# Changes to an antibody Fv against bacterial acyl carrier protein

The starting design was an antibody Fv that sat against a largely helical face of bacterial acyl carrier protein, touching it mostly through the heavy chain.

Target: MSQDVLAKLIDVASQHFKVDRTTLTPETDFFKELGINSFQALSLLSEIEKKFSIEIPDYELQGVNTFNQLAEVISSRIG

Starting design: VH: QITLKESGPTLVKPTQTLTLTCTFSGFSLTTPFTELSWIRQPPGKALEWLALIERQPSGTNNPSLKSRLTVTKDTSKNQVVLTMTNMDPVDTATYYCARLVSARRYLYWGQGTLVTVSS VL: DIQMTQSPSSLSTSVGDRVTITCRASQGISNALAWYQQKPGKAPKLLIYEASSLESGVASRFSGSGSGTDFTFTISSLQPEDVATYFCQQGYTENATFGQGTKLEIK

Computed backbone of the complex, before any changes:
Amino acid sequence: MSQDVLAKLIDVASQHFKVDRTTLTPETDFFKELGINSFQALSLLSEIEKKFSIEIPDYELQGVNTFNQLAEVISSRIG
Amino acid sequence: QITLKESGPTLVKPTQTLTLTCTFSGFSLTTPFTELSWIRQPPGKALEWLALIERQPSGTNNPSLKSRLTVTKDTSKNQVVLTMTNMDPVDTATYYCARLVSARRYLYWGQGTLVTVSS
Amino acid sequence: DIQMTQSPSSLSTSVGDRVTITCRASQGISNALAWYQQKPGKAPKLLIYEASSLESGVASRFSGSGSGTDFTFTISSLQPEDVATYFCQQGYTENATFGQGTKLEIK
């Protein structure tokens, strides 16, 4: 998995949620630690798809709760 | 394959409580980035968003945006239940269950169920 | 709530004609706008999202444009199967709101 993808993902999330980037780690759970709801999560997903010029199928998002896990899915779609 | 289907009574008397069930397949409410909505459409009128159901851990969403609405879920049965109290003839509508996906669009819809409220 | 106002409310035209429907939001919604087709007794079918993106499997004669408050939906060459009601929907807020609809008929 590319560190560039993870770094870009954390940057996008930090700007989207207006959260200090230094508080975010690869293991940060979006839902439990950032307290975001599904609408906010779907909005972030939309920005990610635009940023990386990809479409992520719903079934690939099963079990994805952390930045590291999402970065792996993004990396698999960049090609 | 994602599917949704609404079920429940088609006729309700004024003041009674309506209970509708959305049964779905092809995904789970425990899946991240999952949101379902109840949306209704009075005959010949615009769609009206009623309530949403999301994954439990996200936390801040209030599914009872109106005092008459309660939304509950049964994750093991892949069901979401809408309860609406004190029904009135103006609540006559087709009730849909729909799933929101990325880019904030409702891609998956149930067929809808018409609920008539009359004496 | 963000109000969505559609125009016209109904339209009758001929097969092969270009159809244009507009939707106006009461405040800026960026490009968070979707268009749906609904036939009698059926659920809405998503056609366009993010103002101009065509949903997979949707015919290329359907298109959308706009940003901010003013949005346009176009059918480049009307087909008989396009007889339906068309709605816009804003996705800017959790409380999704929908336009009143435009009933499209063939003369």
């Amino acid at each position: 998995m590319s560190q560039d993808v993870l770094a870009k993902l954390i940057d996008v999330a930090s700007q989207h949620f207006k959260v200090d980037r230094t508080t975010l780690t690869p293991e940060t759970d979006f839902f439990k630690e950032l307290g975001i709801n599904s609408f906010q999560a779907l909005s972030l997903l939309s920005e990610i798809e635009k940023k990386f010029s990809i479409e992520i199928p719903d079934y690939e998002l099963q079990g994805v709760n952390t930045f590291n896990q999402l970065a792996e899915v993004i990396s698999s779609r960049i090609g | 394959q994602i599917t949704l289907k609404e079920s429940g009574p088609t006729l309700v008397k004024p003041t009674q409580t309506l209970t509708l069930t959305c049964t779905f397949s092809g995904f789970s409410l425990t899946t991240p980035f999952t949101e379902l909505s109840w949306i209704r459409q009075p005959p010949g009128k615009a769609l009206e968003w009623l309530a949403l159901i999301e994954r439990q851990p996200s936390g801040t969403n209030n599914p009872s945006l109106k005092s008459r609405l309660t939304v509950t879920k049964d994750t093991s049965k892949n069901q979401v239940v809408l309860t609406m109290t004190n029904m009135d003839p103006v609540d006559t509508a087709t009730y849909y269950c729909a799933r929101l996906v990325s880019a904030r669009r409702y891609l998956y819809w149930g067929q809808g169920t018409l609920v008539t409220v009359s004496s | 709530d963000i109000q969505m106002t559609q125009s016209p409310s109904s339209l009758s035209t001929s097969v092969g004609d270009r159809v244009t429907i507009t939707c106006r939001a009461s405040q800026g919604i960026s490009n968070a706008l979707a268009w749906y087709q609904q036939k009698p007794g059926k659920a809405p079918k998503l056609l366009i999202y993010e103002a101009s993106s065509l949903e997979s499997g949707v015919a290329s004669r359907f298109s959308g444009s706009g940003s901010g408050t003013d949005f346009t939906f176009t059918i480049s060459s009307l087909q008989p199967e396009d007889v339906a009601t068309y709605f816009c929907q804003q996705g800017y807020t959790e409380n999704a709101t929908f336009g009143q609809g435009t009933k499209l008929e063939i003369k």

Heavy-chain Phe33 lay in a hydrophobic patch formed by target Phe30, Phe31, Ala41, Leu45 and Leu61. CDR-H3 ran along the helix bearing target Leu42 and Ser46. Salt bridges joined heavy-chain Arg99 to target Asp58 and light-chain Glu50 to target Lys50.

Numbering is sequential along each chain and follows no antibody scheme. The structures, and the effect of each change on binding, were computed rather than measured.

## 1. Heavy-chain R55L

Arg55 in CDR-H2 hydrogen-bonded to target Asn65. Leucine was predicted to leave binding about the same. It only grazed target Ser38, suggesting that the lost bond had been worth little.

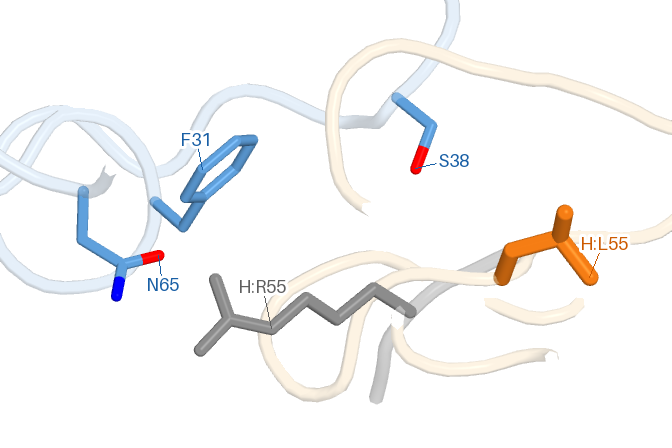
Heavy-chain R55L near target Phe31, Ser38 and Asn65, with the old side chain gray, the new one orange and target residues blue. These views use one predicted model apiece and draw its polar contacts as dashes; the description keeps to bonds found in a majority of the models.

## 2. Heavy-chain P32I/S102Y

Pro32 in CDR-H1 rested against target Phe31, Val64 and Asn65, while Ser102 in CDR-H3 touched target Leu45 and hydrogen-bonded to Glu49. The pair was expected to hurt. Neither new residue could be placed reliably, so the contacts offered no explanation.

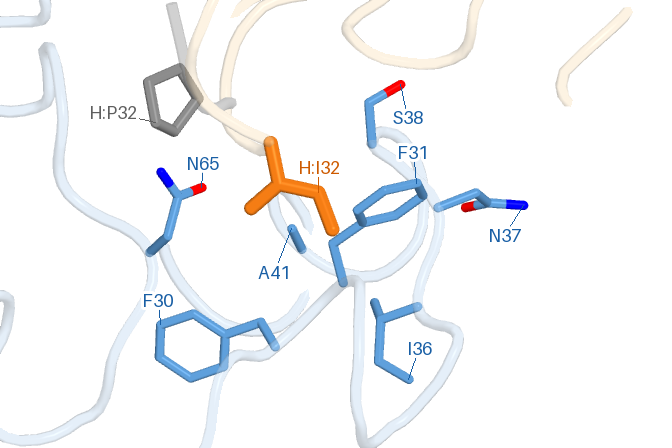
Heavy-chain P32I near target Phe31, Ser38 and Asn65.

## 3. Light-chain G91Y

Gly91 in CDR-L3 just brushed target Phe39. Predicted binding held steady with tyrosine, which for all its bulk made the same marginal contact.

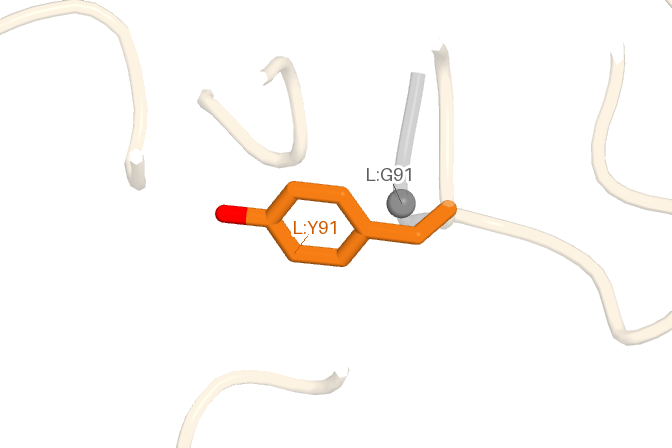
Light-chain G91Y, with no target residue near enough to draw.

## 4. Heavy-chain A103G

Ala103 in CDR-H3 hydrogen-bonded through its backbone to target Ser46. Glycine was predicted to strengthen binding greatly, and this became the best design so far. The same bond remained, so the contacts did not explain the gain. Losing the methyl may have eased crowding or allowed a more favorable backbone conformation.

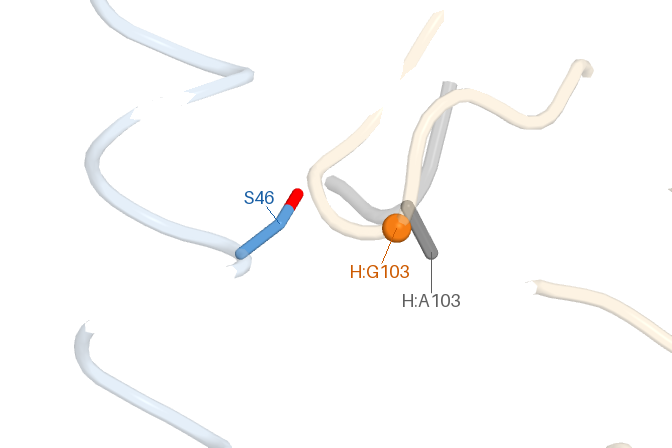
Heavy-chain A103G beside target Ser46.

## 5. Heavy-chain P32S/G103S

Pro32 lay against target Phe31 and Val64, and Gly103 bonded to target Ser46. The two serines were predicted to weaken binding. Ser103 kept the backbone bond, but Ser32 made only glancing contacts, and heavy-chain Glu54 lost a hydrogen bond to target Ser38. Looser packing or the return of a side chain at 103 could have been responsible.

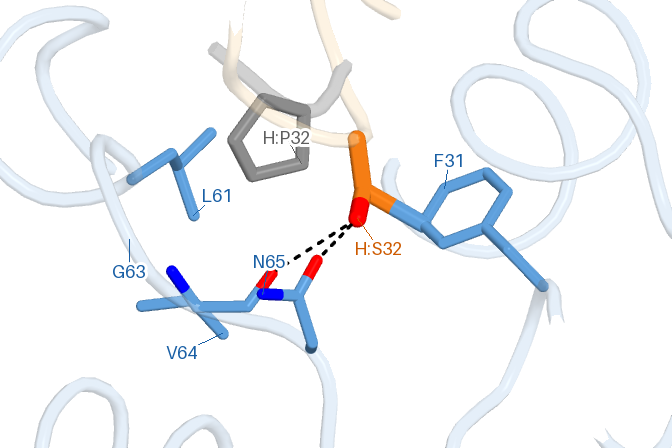
Heavy-chain P32S near target Phe31, Val64 and Asn65.

## 6. Heavy-chain L100S

Leu100 in CDR-H3 covered target Phe39 and Leu42. Serine there was expected to hurt. It made no lasting contact, and heavy-chain Glu35 lost its bond to the backbone of target Phe39. The loss of hydrophobic packing probably outweighed gains elsewhere, including a salt bridge from heavy-chain Arg55 to target Asp29.

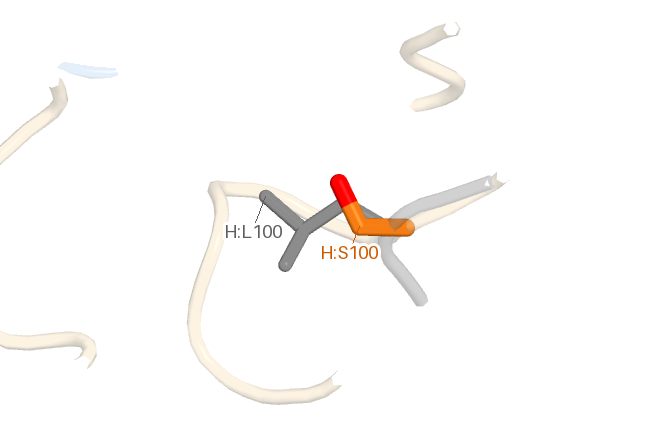
Heavy-chain L100S, with the old binder laid onto the new pose and no target residue near enough to draw.

## 7. Heavy-chain P32K/R104L

Pro32 met target Phe31 and Val64, while Arg104 in CDR-H3 only skimmed target Ser43 and Ser46. Together the changes were predicted to strengthen binding, and both were carried forward. Lys32 stayed against target Phe31 and made a backbone hydrogen bond to Ser38. Leu104 settled onto target Phe39, Leu42 and Ser43. Covering that largely nonpolar surface plausibly helped, though neither change was tested alone.

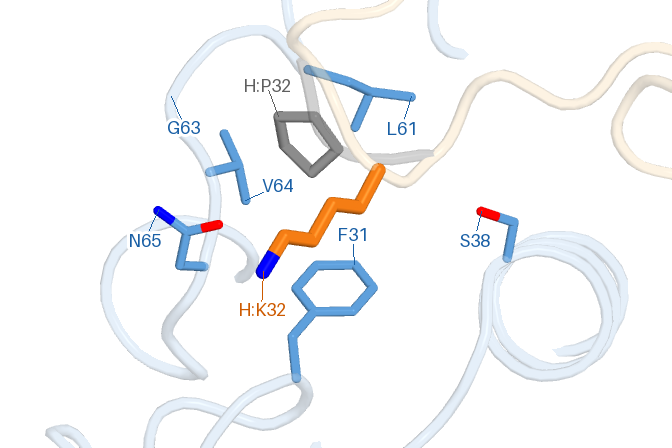
Heavy-chain P32K near target Phe31, Ser38 and Val64.

## 8. Heavy-chain E35V

Glu35 in CDR-H1 leaned on target Ser38. Valine made little difference to predicted binding. It touched target Ser38 and Leu42, perhaps trading polar interactions for packing of similar value.

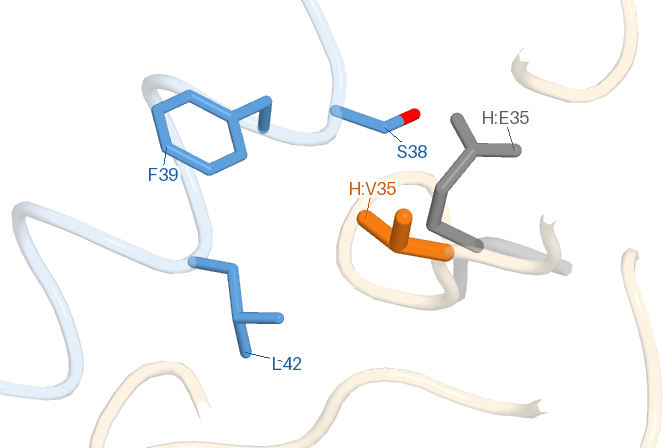
Heavy-chain E35V beside target Ser38, Phe39 and Leu42.

## 9. Light-chain E50Y

Glu50 in CDR-L2 lay along target Lys50 and formed a salt bridge with it. Binding was predicted to weaken with tyrosine. The ring kept the packing but not the charge pair, so the charge was probably what mattered.

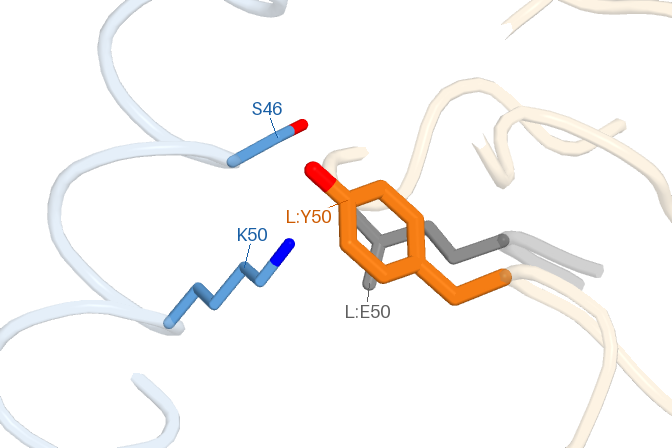
Light-chain E50Y near target Ser46 and Lys50.

## 10. Heavy-chain F33Q/light-chain Y92M

Heavy-chain Phe33 nestled among target Phe30, Phe31, Ala41, Leu61 and Val64, whereas light-chain Tyr92 scarcely reached target Phe39. This combination was expected to hurt. Gln33 contacted only target Leu42 and Leu61, and Met92 stayed marginal. A polar amide in the hydrophobic patch was the likelier cause, though it was not isolated.

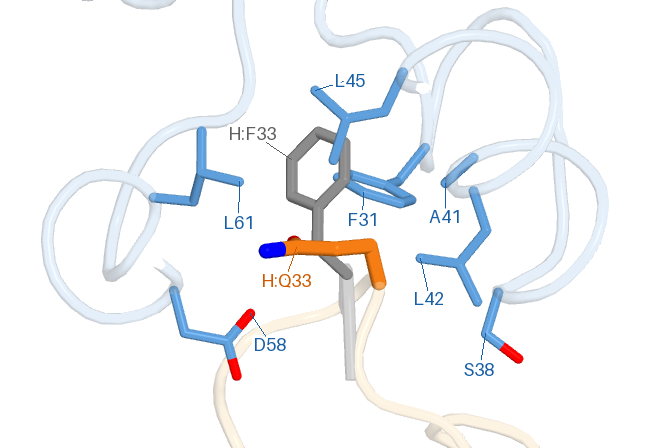
Heavy-chain F33Q among target Phe31, Ala41, Leu42 and Leu61.

## 11. Heavy-chain K32F

Lys32 touched target Phe31 and bonded through its backbone to Ser38. Phenylalanine was predicted to preserve binding without improving it. It met target Phe31 and Asn65, while neighboring heavy-chain Phe33 gained target Leu45 but lost Phe30 and Phe31. The gains and losses may have cancelled.

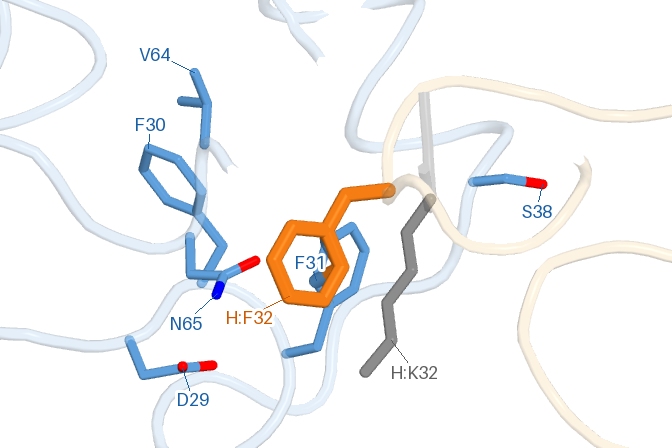
Heavy-chain K32F near target Phe30, Phe31 and Asn65.

## 12. Heavy-chain L100F

Leu100 still sat over target Phe39 and Leu42. Phenylalanine was expected neither to help nor to hurt. It covered the same residues, which, alongside the serine result, suggested that hydrophobic bulk mattered more than exact shape.

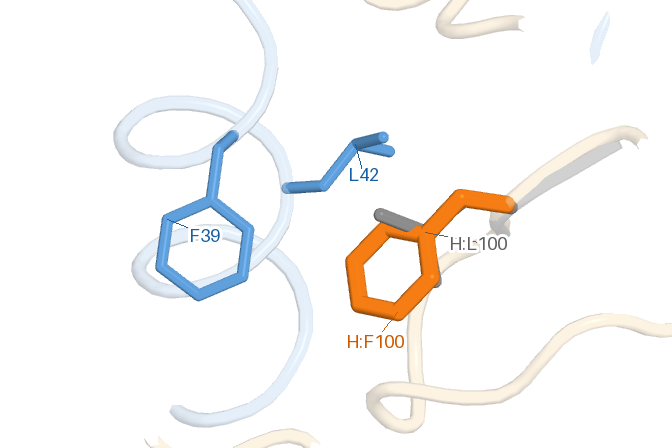
Heavy-chain L100F beside target Phe39 and Leu42.

## 13. Light-chain E94L

Glu94 in CDR-L3 hydrogen-bonded to target Asn37 and rested on Phe39. Leucine was predicted to weaken binding. It retained only the contact with target Phe39, so this site seemed to prefer a polar group.

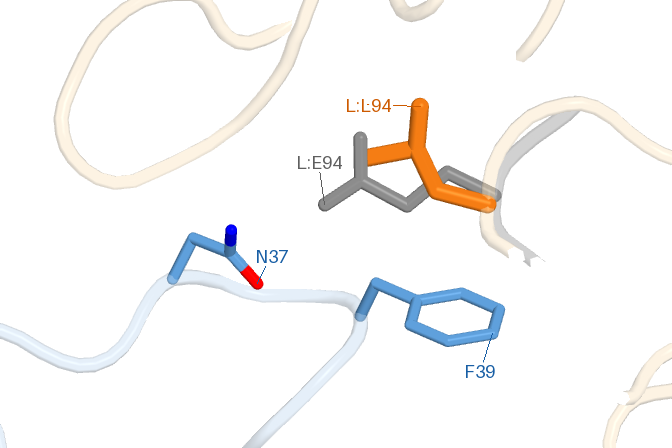
Light-chain E94L beside target Asn37 and Phe39.

## 14. Heavy-chain T31N/light-chain N31D

Heavy-chain Thr31 bonded to the backbone of target Leu61 and touched Gln62, while light-chain Asn31 grazed target Lys50. The changes were expected to help, and both joined the best design so far. The new heavy-chain asparagine bonded to the backbone of target Asp58 and, through its own backbone, to target Gln62, which also gained a bond from heavy-chain Thr30. Light-chain Asp31 formed a salt bridge with target Lys50. The added hydrogen bonding, the charge pair or both could explain the gain.

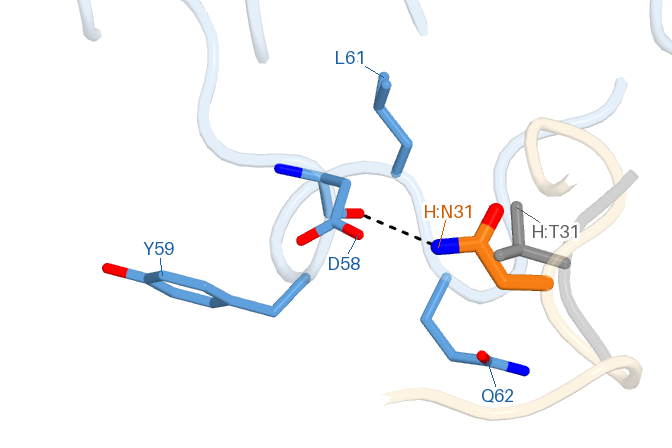
Heavy-chain T31N near target Asp58, Leu61 and Gln62.

## 15. Light-chain Y49N

Framework residue Tyr49 made only faint contact with target Glu55. With asparagine, predicted binding was essentially unchanged. No persistent contact remained, suggesting that this edge contributed little.

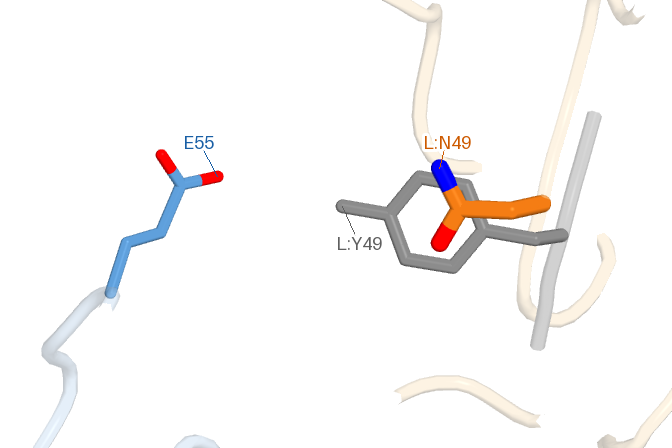
Light-chain Y49N near target Glu55.

## 16. Heavy-chain R55F

By now Arg55 only brushed target Asn37. Phenylalanine was predicted to strengthen binding and was kept. Its ring lay against target Phe31, Asn37 and Ser38, and heavy-chain Glu54 regained hydrogen bonds to target Ser38. A broad aromatic face may have filled space that leucine could not, although leucine was tried in an earlier background.

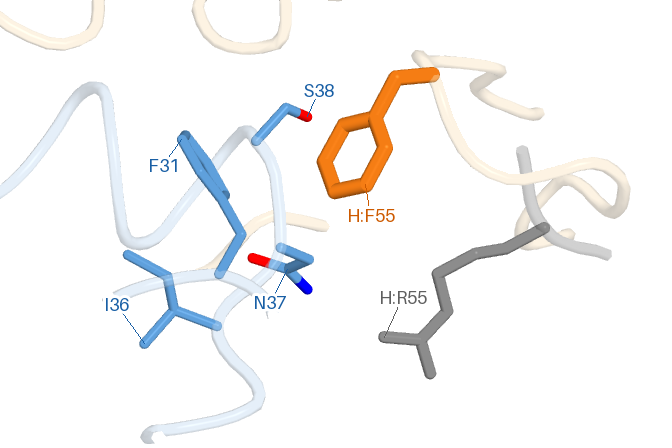
Heavy-chain R55F near target Phe31, Asn37 and Ser38, with the old binder laid onto the new pose.

## 17. Heavy-chain E35I/E54D

Both glutamates hydrogen-bonded to target Ser38, and Glu35 also to the backbone of target Phe39. Binding was expected to stay about level, so the changes were not kept. Asp54 preserved the bonds to target Ser38, while Ile35 packed against target Ser38, Phe39 and Leu42, apparently an even exchange.

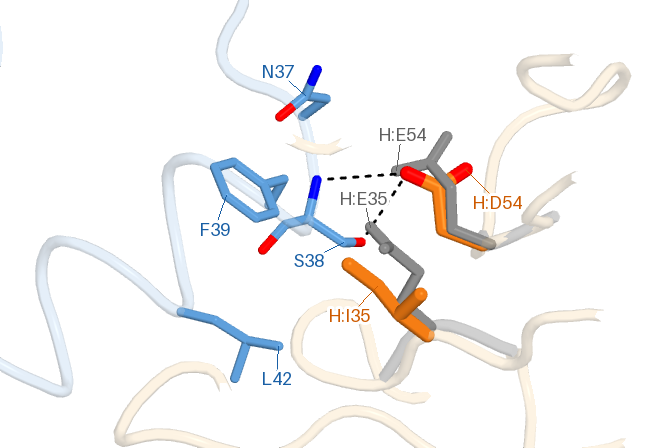
Heavy-chain E35I/E54D near target Asn37, Ser38, Phe39 and Leu42.

## What this target wants from a binder

The best design overall was design 16, carrying heavy-chain T31N/P32K/R55F/A103G/R104L and light-chain N31D. It was predicted to bind far more strongly than the start, with a confidently modelled interface.

Final design: VH: QITLKESGPTLVKPTQTLTLTCTFSGFSLTNKFTELSWIRQPPGKALEWLALIEFQPSGTNNPSLKSRLTVTKDTSKNQVVLTMTNMDPVDTATYYCARLVSGLRYLYWGQGTLVTVSS VL: DIQMTQSPSSLSTSVGDRVTITCRASQGISDALAWYQQKPGKAPKLLIYEASSLESGVASRFSGSGSGTDFTFTISSLQPEDVATYFCQQGYTENATFGQGTKLEIK

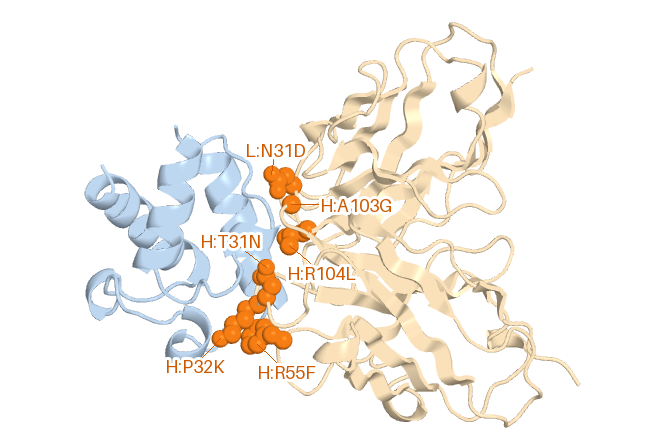
The final complex, with the target pale blue, the binder pale orange and side chains that differ from the start as orange spheres.

The predictions favored a hydrophobic center supplied by the heavy chain: phenylalanine at 33 in the patch around target Phe30 and Leu61, an aromatic ring at 55 beside target Phe31, and leucine or phenylalanine at 100 over target Phe39 and Leu42, probably aided by leucine at 104. Glycine at heavy-chain 103, against target Ser46, gave the largest predicted gain.

Around that center they favored polar partners: acids at light-chain 50 and probably 31 facing target Lys50, and glutamate at light-chain 94. In the final model, however, both light-chain glutamates made only packing contacts, and Asp31 held the salt bridge. Either acid at heavy-chain 54 could bond to target Ser38. Heavy-chain Arg99 kept its bridge to target Asp58 but was never varied, while heavy-chain 32 and 35 accepted quite different side chains.

The predictions argued against putting polar residues in the hydrophobic center or removing the light-chain acids, and gave no reward for bulk that made no new contact.